User: How can a small helical binder grip a surface where leucines and a tryptophan sit among polar and charged side chains? It must cover the greasy groups without burying polar ones unpartnered. The target is a zinc-ribbon domain containing protein from Massilia, possibly just one domain of it.

Target sequence: MGRQVQFRYSYACSSIPRNKRQPNARGVCATSILTQGDLRPTCIPSDPERWSAKSKTSLPYQLEWVKHYTDKAYVCRTCGTSCVFTAQDQMYAYEVKKAYIDQQRTLCRPCWNHSNDIAAQLRSCASKWAEEKTSLNNNVAFLTEWLELLKQRERYIFTNPDTAQKNMLIKLIRQAAVPAVPSLRCAPS

Starting binder, 63 residues: MSRAERLRRIAREIRELMEKNKGSEERFQDLYESLLRKSARRRGSLEQLLDDLLEIIRAFEAE

Backbone model:
């Protein structure tokens, strides 16, 4: 996604949100240094009254800790890519999309998109299973695809693996892979 | 007590401590951000975050 860059323009911000992921000086925006193609503000005034109702119950809202958004560096937990949650993206996320102010960003954009694709495919598998369980319980291709999606999901989230669901799928795949004892029957000629 | 009521109470206690101890706001913000990062690595972490915040507040009051 975006790379953390400094603007060439010099700014004095009246307050700077505290963020250990940001190397910028507190209370003062550092003199910006432009890099090619990056002409965006790295310090944007916030409007917490536009936050979600849930965010307005937060400590940062009540204590007025977020006067500005400033770029926040982080590392993608799945691929290790260095990332920046830009001030502009923060304003959009909190004031427009109404995301919760204390939600931590942990994935780069490509990994986030891929995790969403996996989640959508898992919902599709669950929906098909709910409707067609009898016909799908021995469909090795379907069961294997579902199991693989569950394994892939583990790379993107820290929640407990869905061990019970994986064990069910492994059992069903094993059962479907054991051929019935062939009936010895004279072939019709 | 609802989560919102608990957060309002904690915010009030932090505000009072910051008024008594000018210059402590940065310390509280750093601690809060550290707790948020810790909680992002664990499921079901909101209750633990609130417990950790309360323990920090009690430690400051004992000073």
């Amino acid at each position: 996604m975006g790379r953390q860059v400094q603007f060439r323009y010099s700014y004095a911000c009246s307050s700077i949100p505290r963020n250990k992921r940001q190397p910028n000086a507190r209370g003062v925006c550092a003199t910006s240094i432009l890099t090619q193609g990056d002409l965006r503000p790295t310090c944007i005034p916030s409007d917490p009254e536009r936050w979600s109702a849930k965010s307005k119950t937060s400590l940062p809202y009540q204590l007025e800790w977020v006067k500005h958004y400033t770029d926040k560096a982080y590392v993608c937990r799945t691929c290790g890519t260095s990332c920046v949650f830009t001030a502009q993206d923060q304003m959009y996320a909190y004031e427009v999309k109404k995301a919760y102010i204390d939600q931590q960003r942990t994935l780069c954009r490509p990994c986030w998109n891929h995790s969403n694709d996996i989640a959508a495919q898992l919902r599709s598998c669950a929906s098909k299973w709910a409707e067609e369980k009898t016909s799908l319980n021995n469909n090795v291709a379907f069961l294997t695809e579902w199991l693989e999606l569950l394994k892939q999901r583990e790379r993107y989230i820290f929640t407990n693996p869905d061990t019970a669901q994986k064990n069910m799928l492994i059992k069903l795949i094993r059962q479907a892979a054991v051929p019935a004892v062939p009936s010895l029957r004279c072939a019709p000629s | 007590m609802s989560r919102a009521e608990r957060l309002r109470r904690i915010a009030r206690e932090i505000r009072e401590l910051m008024e008594k101890n000018k210059g402590s706001e940065e310390r509280f913000q750093d601690l809060y951000e550290s707790l948020l990062r810790k909680s992002a690595r664990r499921r079901g972490s909101l209750e633990q975050l609130l417990d950790d915040l309360l323990e920090i507040i009690r430690a400051f009051e004992a000073e």

Reply: The structures and outcomes here are all computed predictions, not assay measurements. The binder's first helix lies along the target's Thr57, Leu59, Gln62 and Leu63. Its second runs past the target's Trp65, Asp102, Gln104 and Phe158. This starting design is the current lead, and each design edits whichever binder holds that place.

User: What does E25L+F28L do? The binder's Glu25 hydrogen-bonds to and rests against the target's Trp65, which Phe28 grazes.

Reply: The modelled interface deteriorates sharply, leaving no reliable binding arrangement. Losing both a polar partner and an aromatic neighbour of the tryptophan may be responsible.

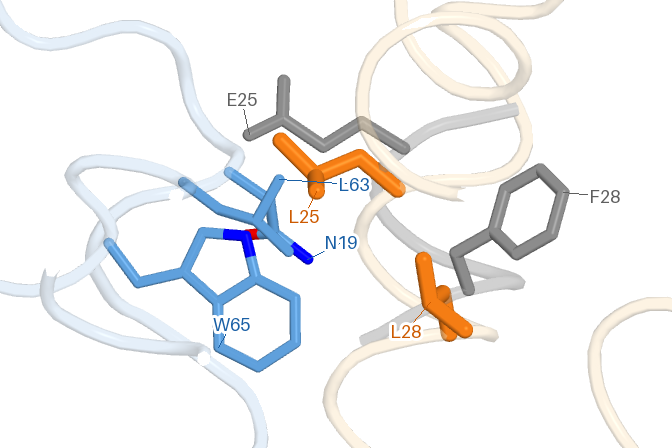
E25L+F28L near the target's Leu63 and Trp65, with old side chains gray, new ones orange and target residues blue. Throughout, dashed lines are the polar contacts of just the one model drawn; some don't hold up in repeat predictions, and the text doesn't count them.

User: And E26L+R41K? The binder's Glu26 brushes the target's Arg26, and Arg41 lies against the target's Phe158.

Reply: The modelled interface holds about level, so the current lead stays. The binder shifts, and its Leu26 finds no lasting partner. Lys41 keeps the Phe158 contact, though near the target's like-charged Arg3. Neither original side chain seems essential.

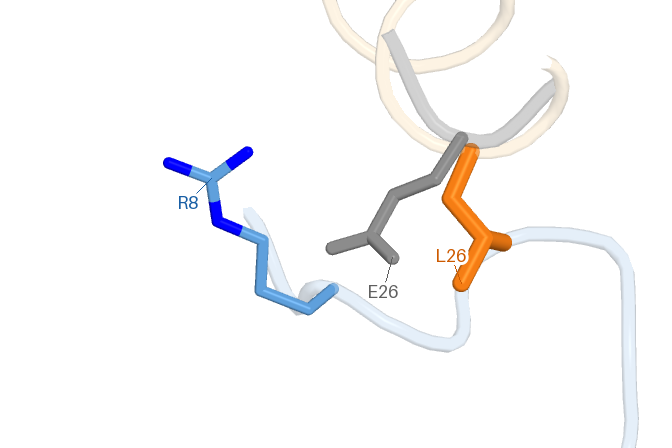
E26L near the target's Arg8, with the old binder laid onto the new pose.

User: What about L7F+A11V? The binder's Leu7 touches the target's Leu59, and Ala11 sits against the target's Gln62 and Leu63.

Reply: This time the modelled interface plainly deteriorates. Val11 keeps both partners and Phe7 spreads over the target's Thr57, Ser58, Leu59 and Gln62, but the binder moves and its Ala4, Arg8 and Ile10 lose contacts. The added bulk probably displaces the helix.

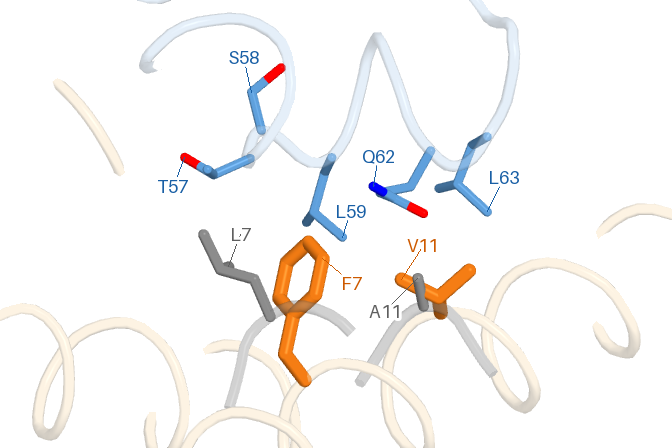
L7F+A11V beside the target's Thr57, Ser58, Leu59, Gln62 and Leu63.

User: How does R3Y+A4V fare? The binder's Arg3 is near the target's like-charged Lys54, and Ala4 touches the target's Thr57.

Reply: Overall, the modelled interface changes little, and the edits are dropped. Tyr3 has no stable partner, while Val4 stays on Thr57. As the binder shifts, its Leu53 meets the target's Leu59 and its Arg8 leaves the target's Gln62, perhaps an even trade.

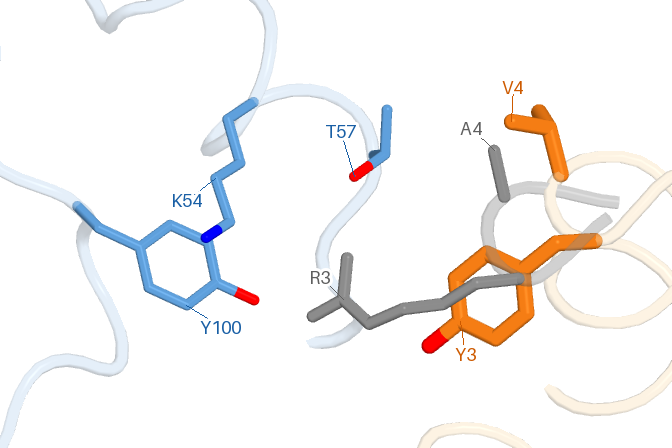
R3Y+A4V with the target's Lys54, Thr57 and Tyr100.

User: What happens with A11V+L36A? The binder's Ala11 meets the target's Gln62 and Leu63, while Leu36 rests on the target's Asp102 and Gln104.

Reply: The modelled interface deteriorates badly, and the binder's placement becomes uncertain. Valine may crowd one helix while alanine leaves a gap under the other. Both designs with Val11 suffer, but neither isolates it.

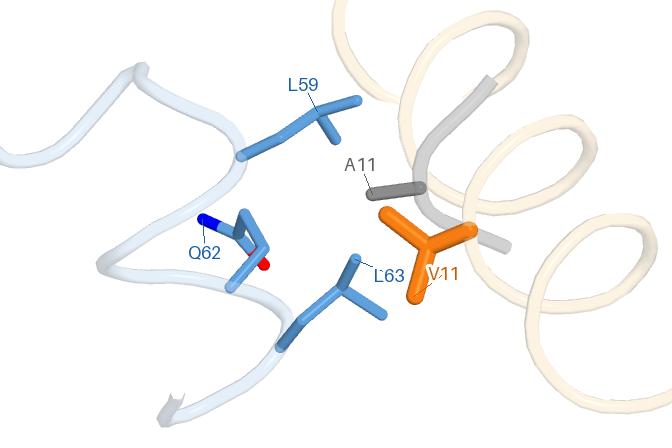
A11V near the target's Leu59, Gln62 and Leu63.

User: And R3E+R43I? The binder's Arg3 lies near the target's Lys54. Its loop residue Arg43 touches the target's Thr159 and Asn160, hydrogen-bonding to the latter.

Reply: The modelled interface is essentially unchanged, as is the current lead. Glu3 forms no lasting salt bridge, and Ile43 keeps both neighbours without the hydrogen bond. A shift brings the binder's Arg41 against the target's Arg77, which may offset any relief from charge repulsion.

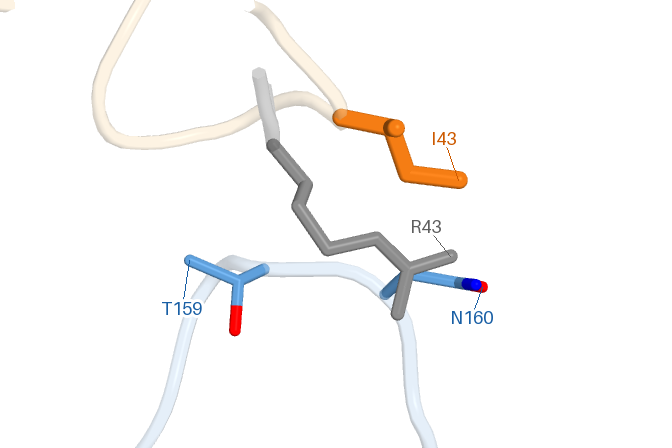
R43I beside the target's Thr159 and Asn160.

User: What comes of L36F+R41V? The binder's Leu36 contacts the target's Asp102 and Gln104, and Arg41 contacts the target's Phe158.

Reply: A large deterioration of the modelled interface follows, with no dependable pose. The ring may not fit leucine's space, and valine is both short and a poor helix former. Either edit could be responsible.

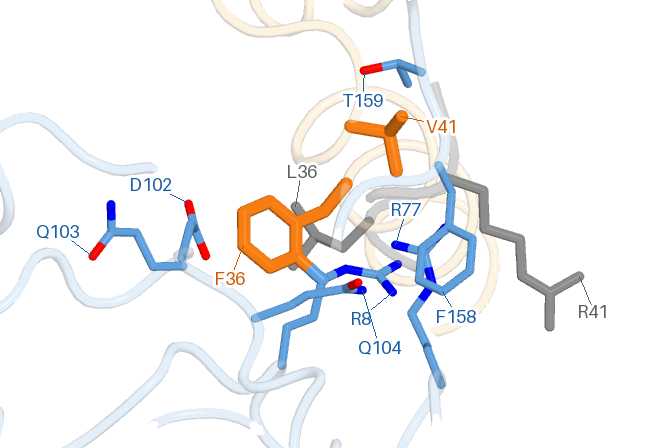
L36F+R41V among the target's Arg77, Asp102, Gln104 and Phe158.

User: What about I14E+R37V? The binder's Ile14 rests on the target's Leu63, and Arg37 just reaches the target's Gln104.

Reply: The modelled interface deteriorates heavily, and no convincing complex emerges. Burying a carboxylate against leucine is a likely cost, although Val37 may also weaken its helix.

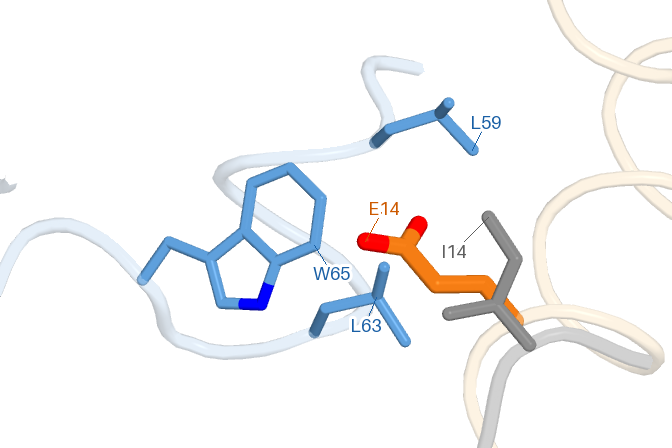
I14E near the target's Leu59, Leu63 and Trp65, with the variant laid onto the earlier pose.

User: How about R41L+L53W? The binder's Arg41 lies on the target's Phe158, and Leu53, in the third helix, skims the target's Leu59.

Reply: The modelled interface neither improves nor deteriorates appreciably, so neither edit is kept. In a shifted pose, Leu41 still touches Phe158 and Trp53 has no consistent target contact. Position 41 apparently needs no positive charge.

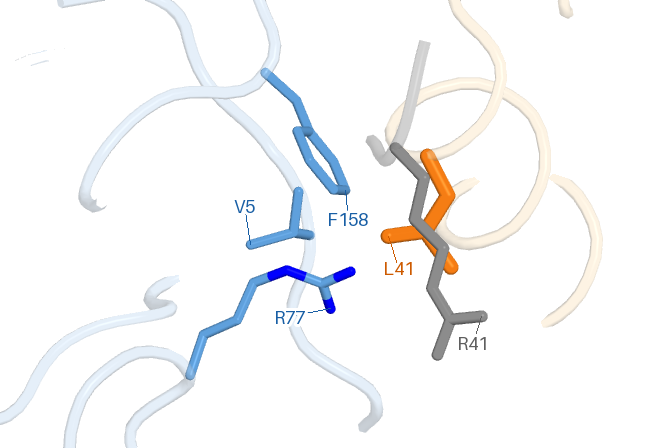
R41L with the target's Val5, Arg77 and Phe158.

User: And R15K+E26D? The binder's Arg15 hydrogen-bonds to the backbone of the target's Gln62 and lies along its Leu63. The binder's Glu26 grazes the target's Arg26.

Reply: Little changes in the modelled interface, and the current lead stands. Lys15 loses the hydrogen bond but still covers Leu63, while Asp26 has no regular partner. The long hydrocarbon stem at position 15 may matter more than that bond.

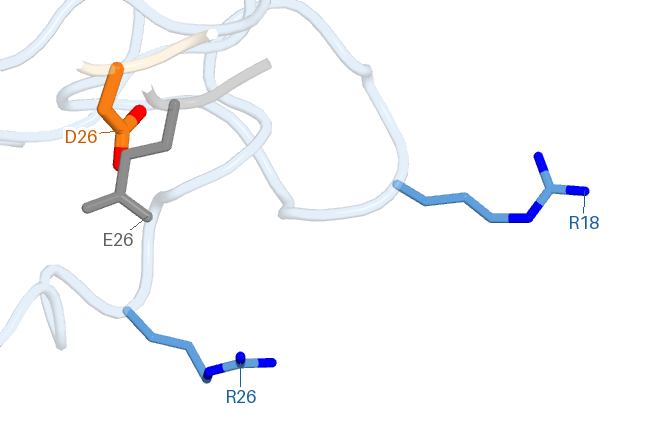
E26D near the target's Arg18 and Arg26.

User: What does R15A+F28D do? The binder's Arg15 engages the target's Gln62 and Leu63, and Phe28 lightly touches the target's Trp65.

Reply: Here the modelled interface deteriorates severely, with no trustworthy placement. Alanine lacks the stem that lysine retained, and aspartate puts charge where a greasy ring stood. Both are plausible causes.

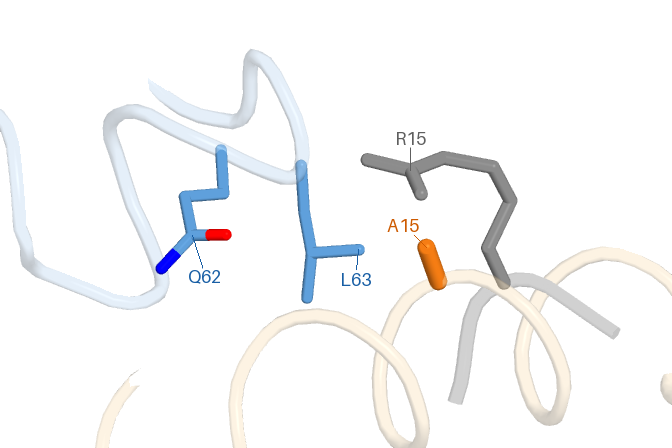
R15A beside the target's Gln62 and Leu63, with the variant laid onto the earlier pose.

User: What about I10K+Y32F? The binder's Ile10 touches the target's Leu59. Tyr32 contacts the target's Leu59, Pro60, Trp65 and Asp102, hydrogen-bonding to the aspartate.

Reply: The modelled interface deteriorates greatly, and the pose is unresolved. Phenylalanine lacks the hydroxyl for Asp102, while lysine brings charge toward Leu59, so the loss cannot be pinned on the hydroxyl alone.

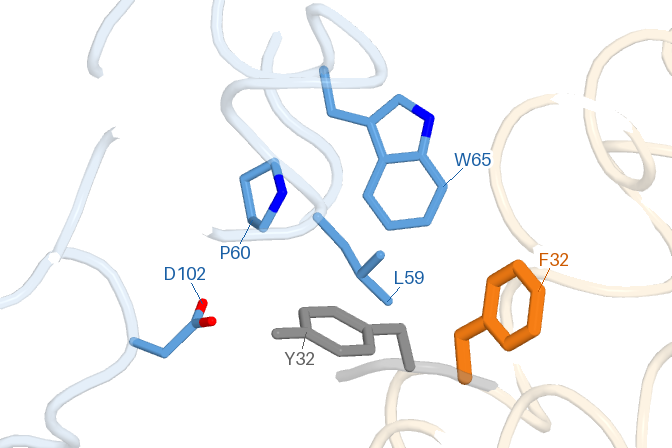
Y32F among the target's Leu59, Pro60, Trp65 and Asp102, with the variant laid onto the earlier pose.

User: And Y32V+R43S? The binder's Tyr32 bridges that greasy patch and the target's Asp102, while Arg43 meets the target's Thr159 and Asn160.

Reply: Again the modelled interface deteriorates steeply, without a credible pose. Position 43 tolerated isoleucine, so losing tyrosine's ring and hydroxyl seems the likelier cause, though serine may contribute.

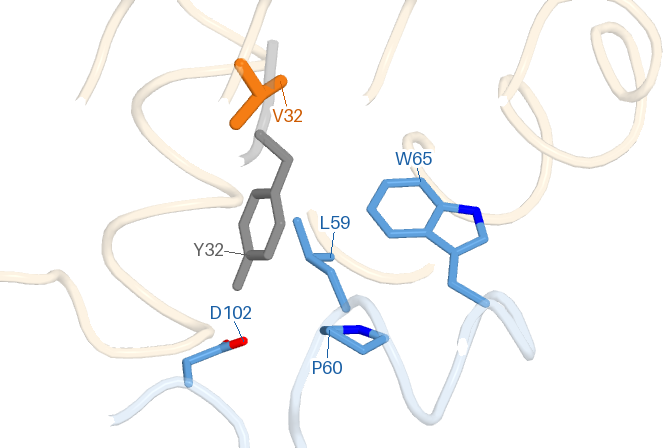
Y32V with the target's Leu59, Pro60, Trp65 and Asp102, the variant laid onto the earlier pose.

User: How does R41Y+L46M fare? The binder's Arg41 rests on the target's Phe158, and Leu46 has no steady target contact.

Reply: The modelled interface plainly improves, and this becomes the current lead. Tyr41 hydrogen-bonds to the backbone of the target's Val75 and packs against its Arg77 and Thr106. Met46 grazes the target's Tyr100. The binder shifts, its Arg42 taking over Phe158 and its Arg8 leaving the target's Gln62. A rigid ring tipped with a hydroxyl may explain a gain not seen with lysine, leucine or valine, but Met46 could share the credit.

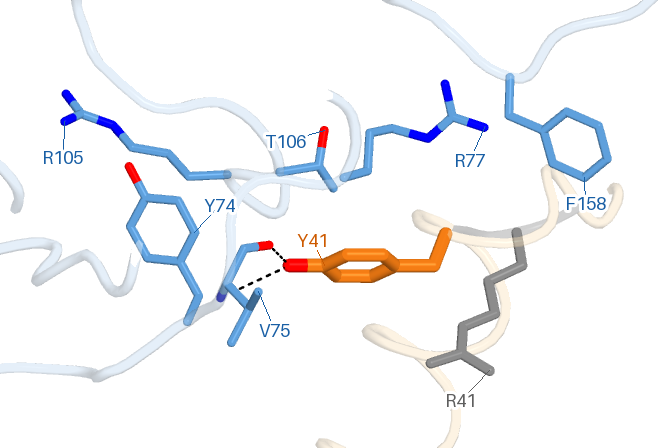
R41Y among the target's Val75, Arg77, Thr106 and Phe158.

User: From there, what does F28R+R42F do? The binder's Phe28 now packs against the target's Trp65, and Arg42 against the target's Phe158.

Reply: The modelled interface deteriorates drastically, and the binder has no well-defined position. Arginine can stack on tryptophan, but here it may be a poor substitute for a hydrophobic ring. The effect of Phe42 cannot be separated out.

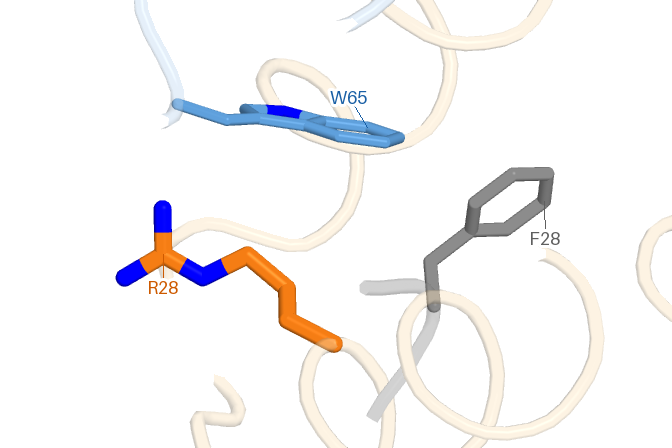
F28R beside the target's Trp65, with the variant laid onto the earlier pose.

User: And E25A+F28R? The binder's Glu25 hydrogen-bonds to the target's Trp65, which Phe28 also contacts.

Reply: The result is another large deterioration of the modelled interface, with no reliable pose. Every replacement of Phe28 has accompanied such a loss, suggesting that it supports the tryptophan contact or the binder's fold, although it never changes alone.

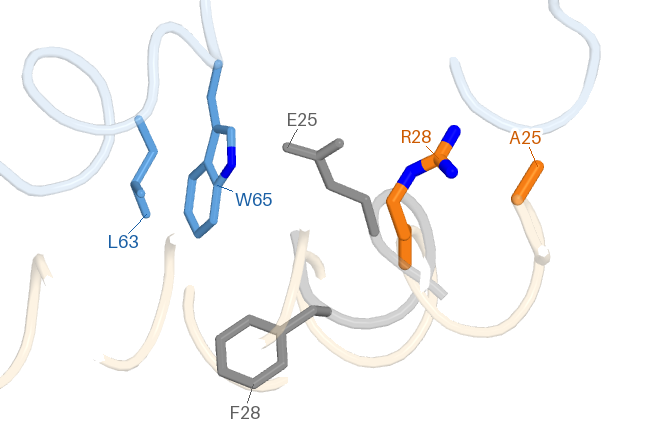
E25A+F28R near the target's Leu63 and Trp65, with the variant laid onto the earlier pose.

User: What about L7Q+R42Q? The binder's Leu7 touches the target's Leu59, and Arg42 lies against the target's Phe158.

Reply: The modelled interface clearly improves, making this the current lead. Gln7 hydrogen-bonds to the target's Thr57, while Gln42 only brushes Phe158. With a shift, the binder's Arg8, Ile14 and Met46 gain contacts with the target's Gln62, Trp65 and Asp102, respectively. Flexible, polar glutamine may suit this edge better than leucine or bulky phenylalanine, though either edit could drive the gain.

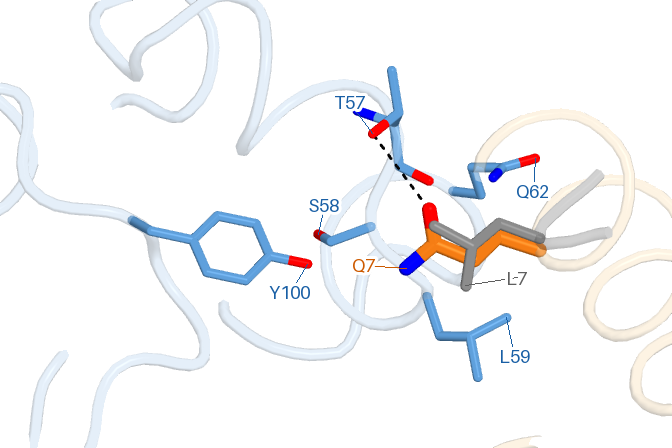
L7Q among the target's Thr57, Ser58, Leu59, Gln62 and Tyr100.

User: Which design is best overall?

Reply: The one carrying L7Q+R41Y+R42Q+L46M. Its modelled interface improves greatly on the start and is confidently predicted.

Final binder: MSRAERQRRIAREIRELMEKNKGSEERFQDLYESLLRKSAYQRGSMEQLLDDLLEIIRAFEAE

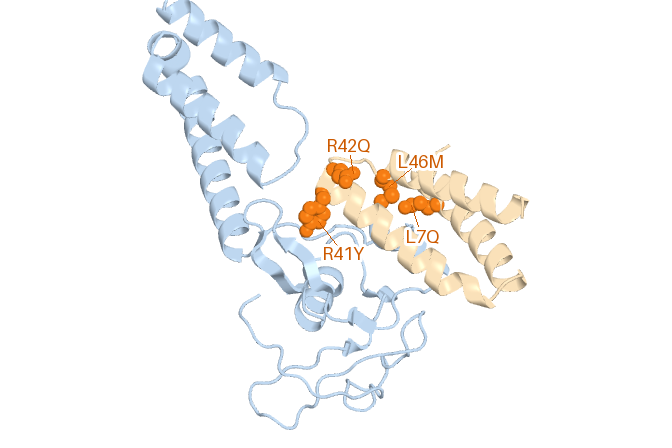
The whole final complex, with the target pale blue, the binder pale orange and side chains that differ from the start as orange spheres.

User: So what does this target want from a binder?

Reply: The predictions favor a greasy centre ringed by polar partners, though paired edits leave each residue's share uncertain. The binder's Ile10, Ile14 and Phe28 cover the target's Leu59, Leu63 and Trp65, with a small Ala11 and a long arginine or lysine at 15 alongside. The binder's Tyr32 links that patch to the target's Asp102, and its Leu36 fits against the target's Asp102 and Gln104.

At the edges, the predictions favor binder glutamine at 7 for the target's Thr57 and tyrosine at 41 for the target's Val75 backbone, accompanied by Gln42 and Met46. Binder positions 3, 4, 26 and 53 appear more forgiving. The edits to avoid are those adding charge at 10, 14 or 28, adding bulk at 7 or 11, shortening 15 to alanine, or replacing Phe28, Tyr32 or Leu36.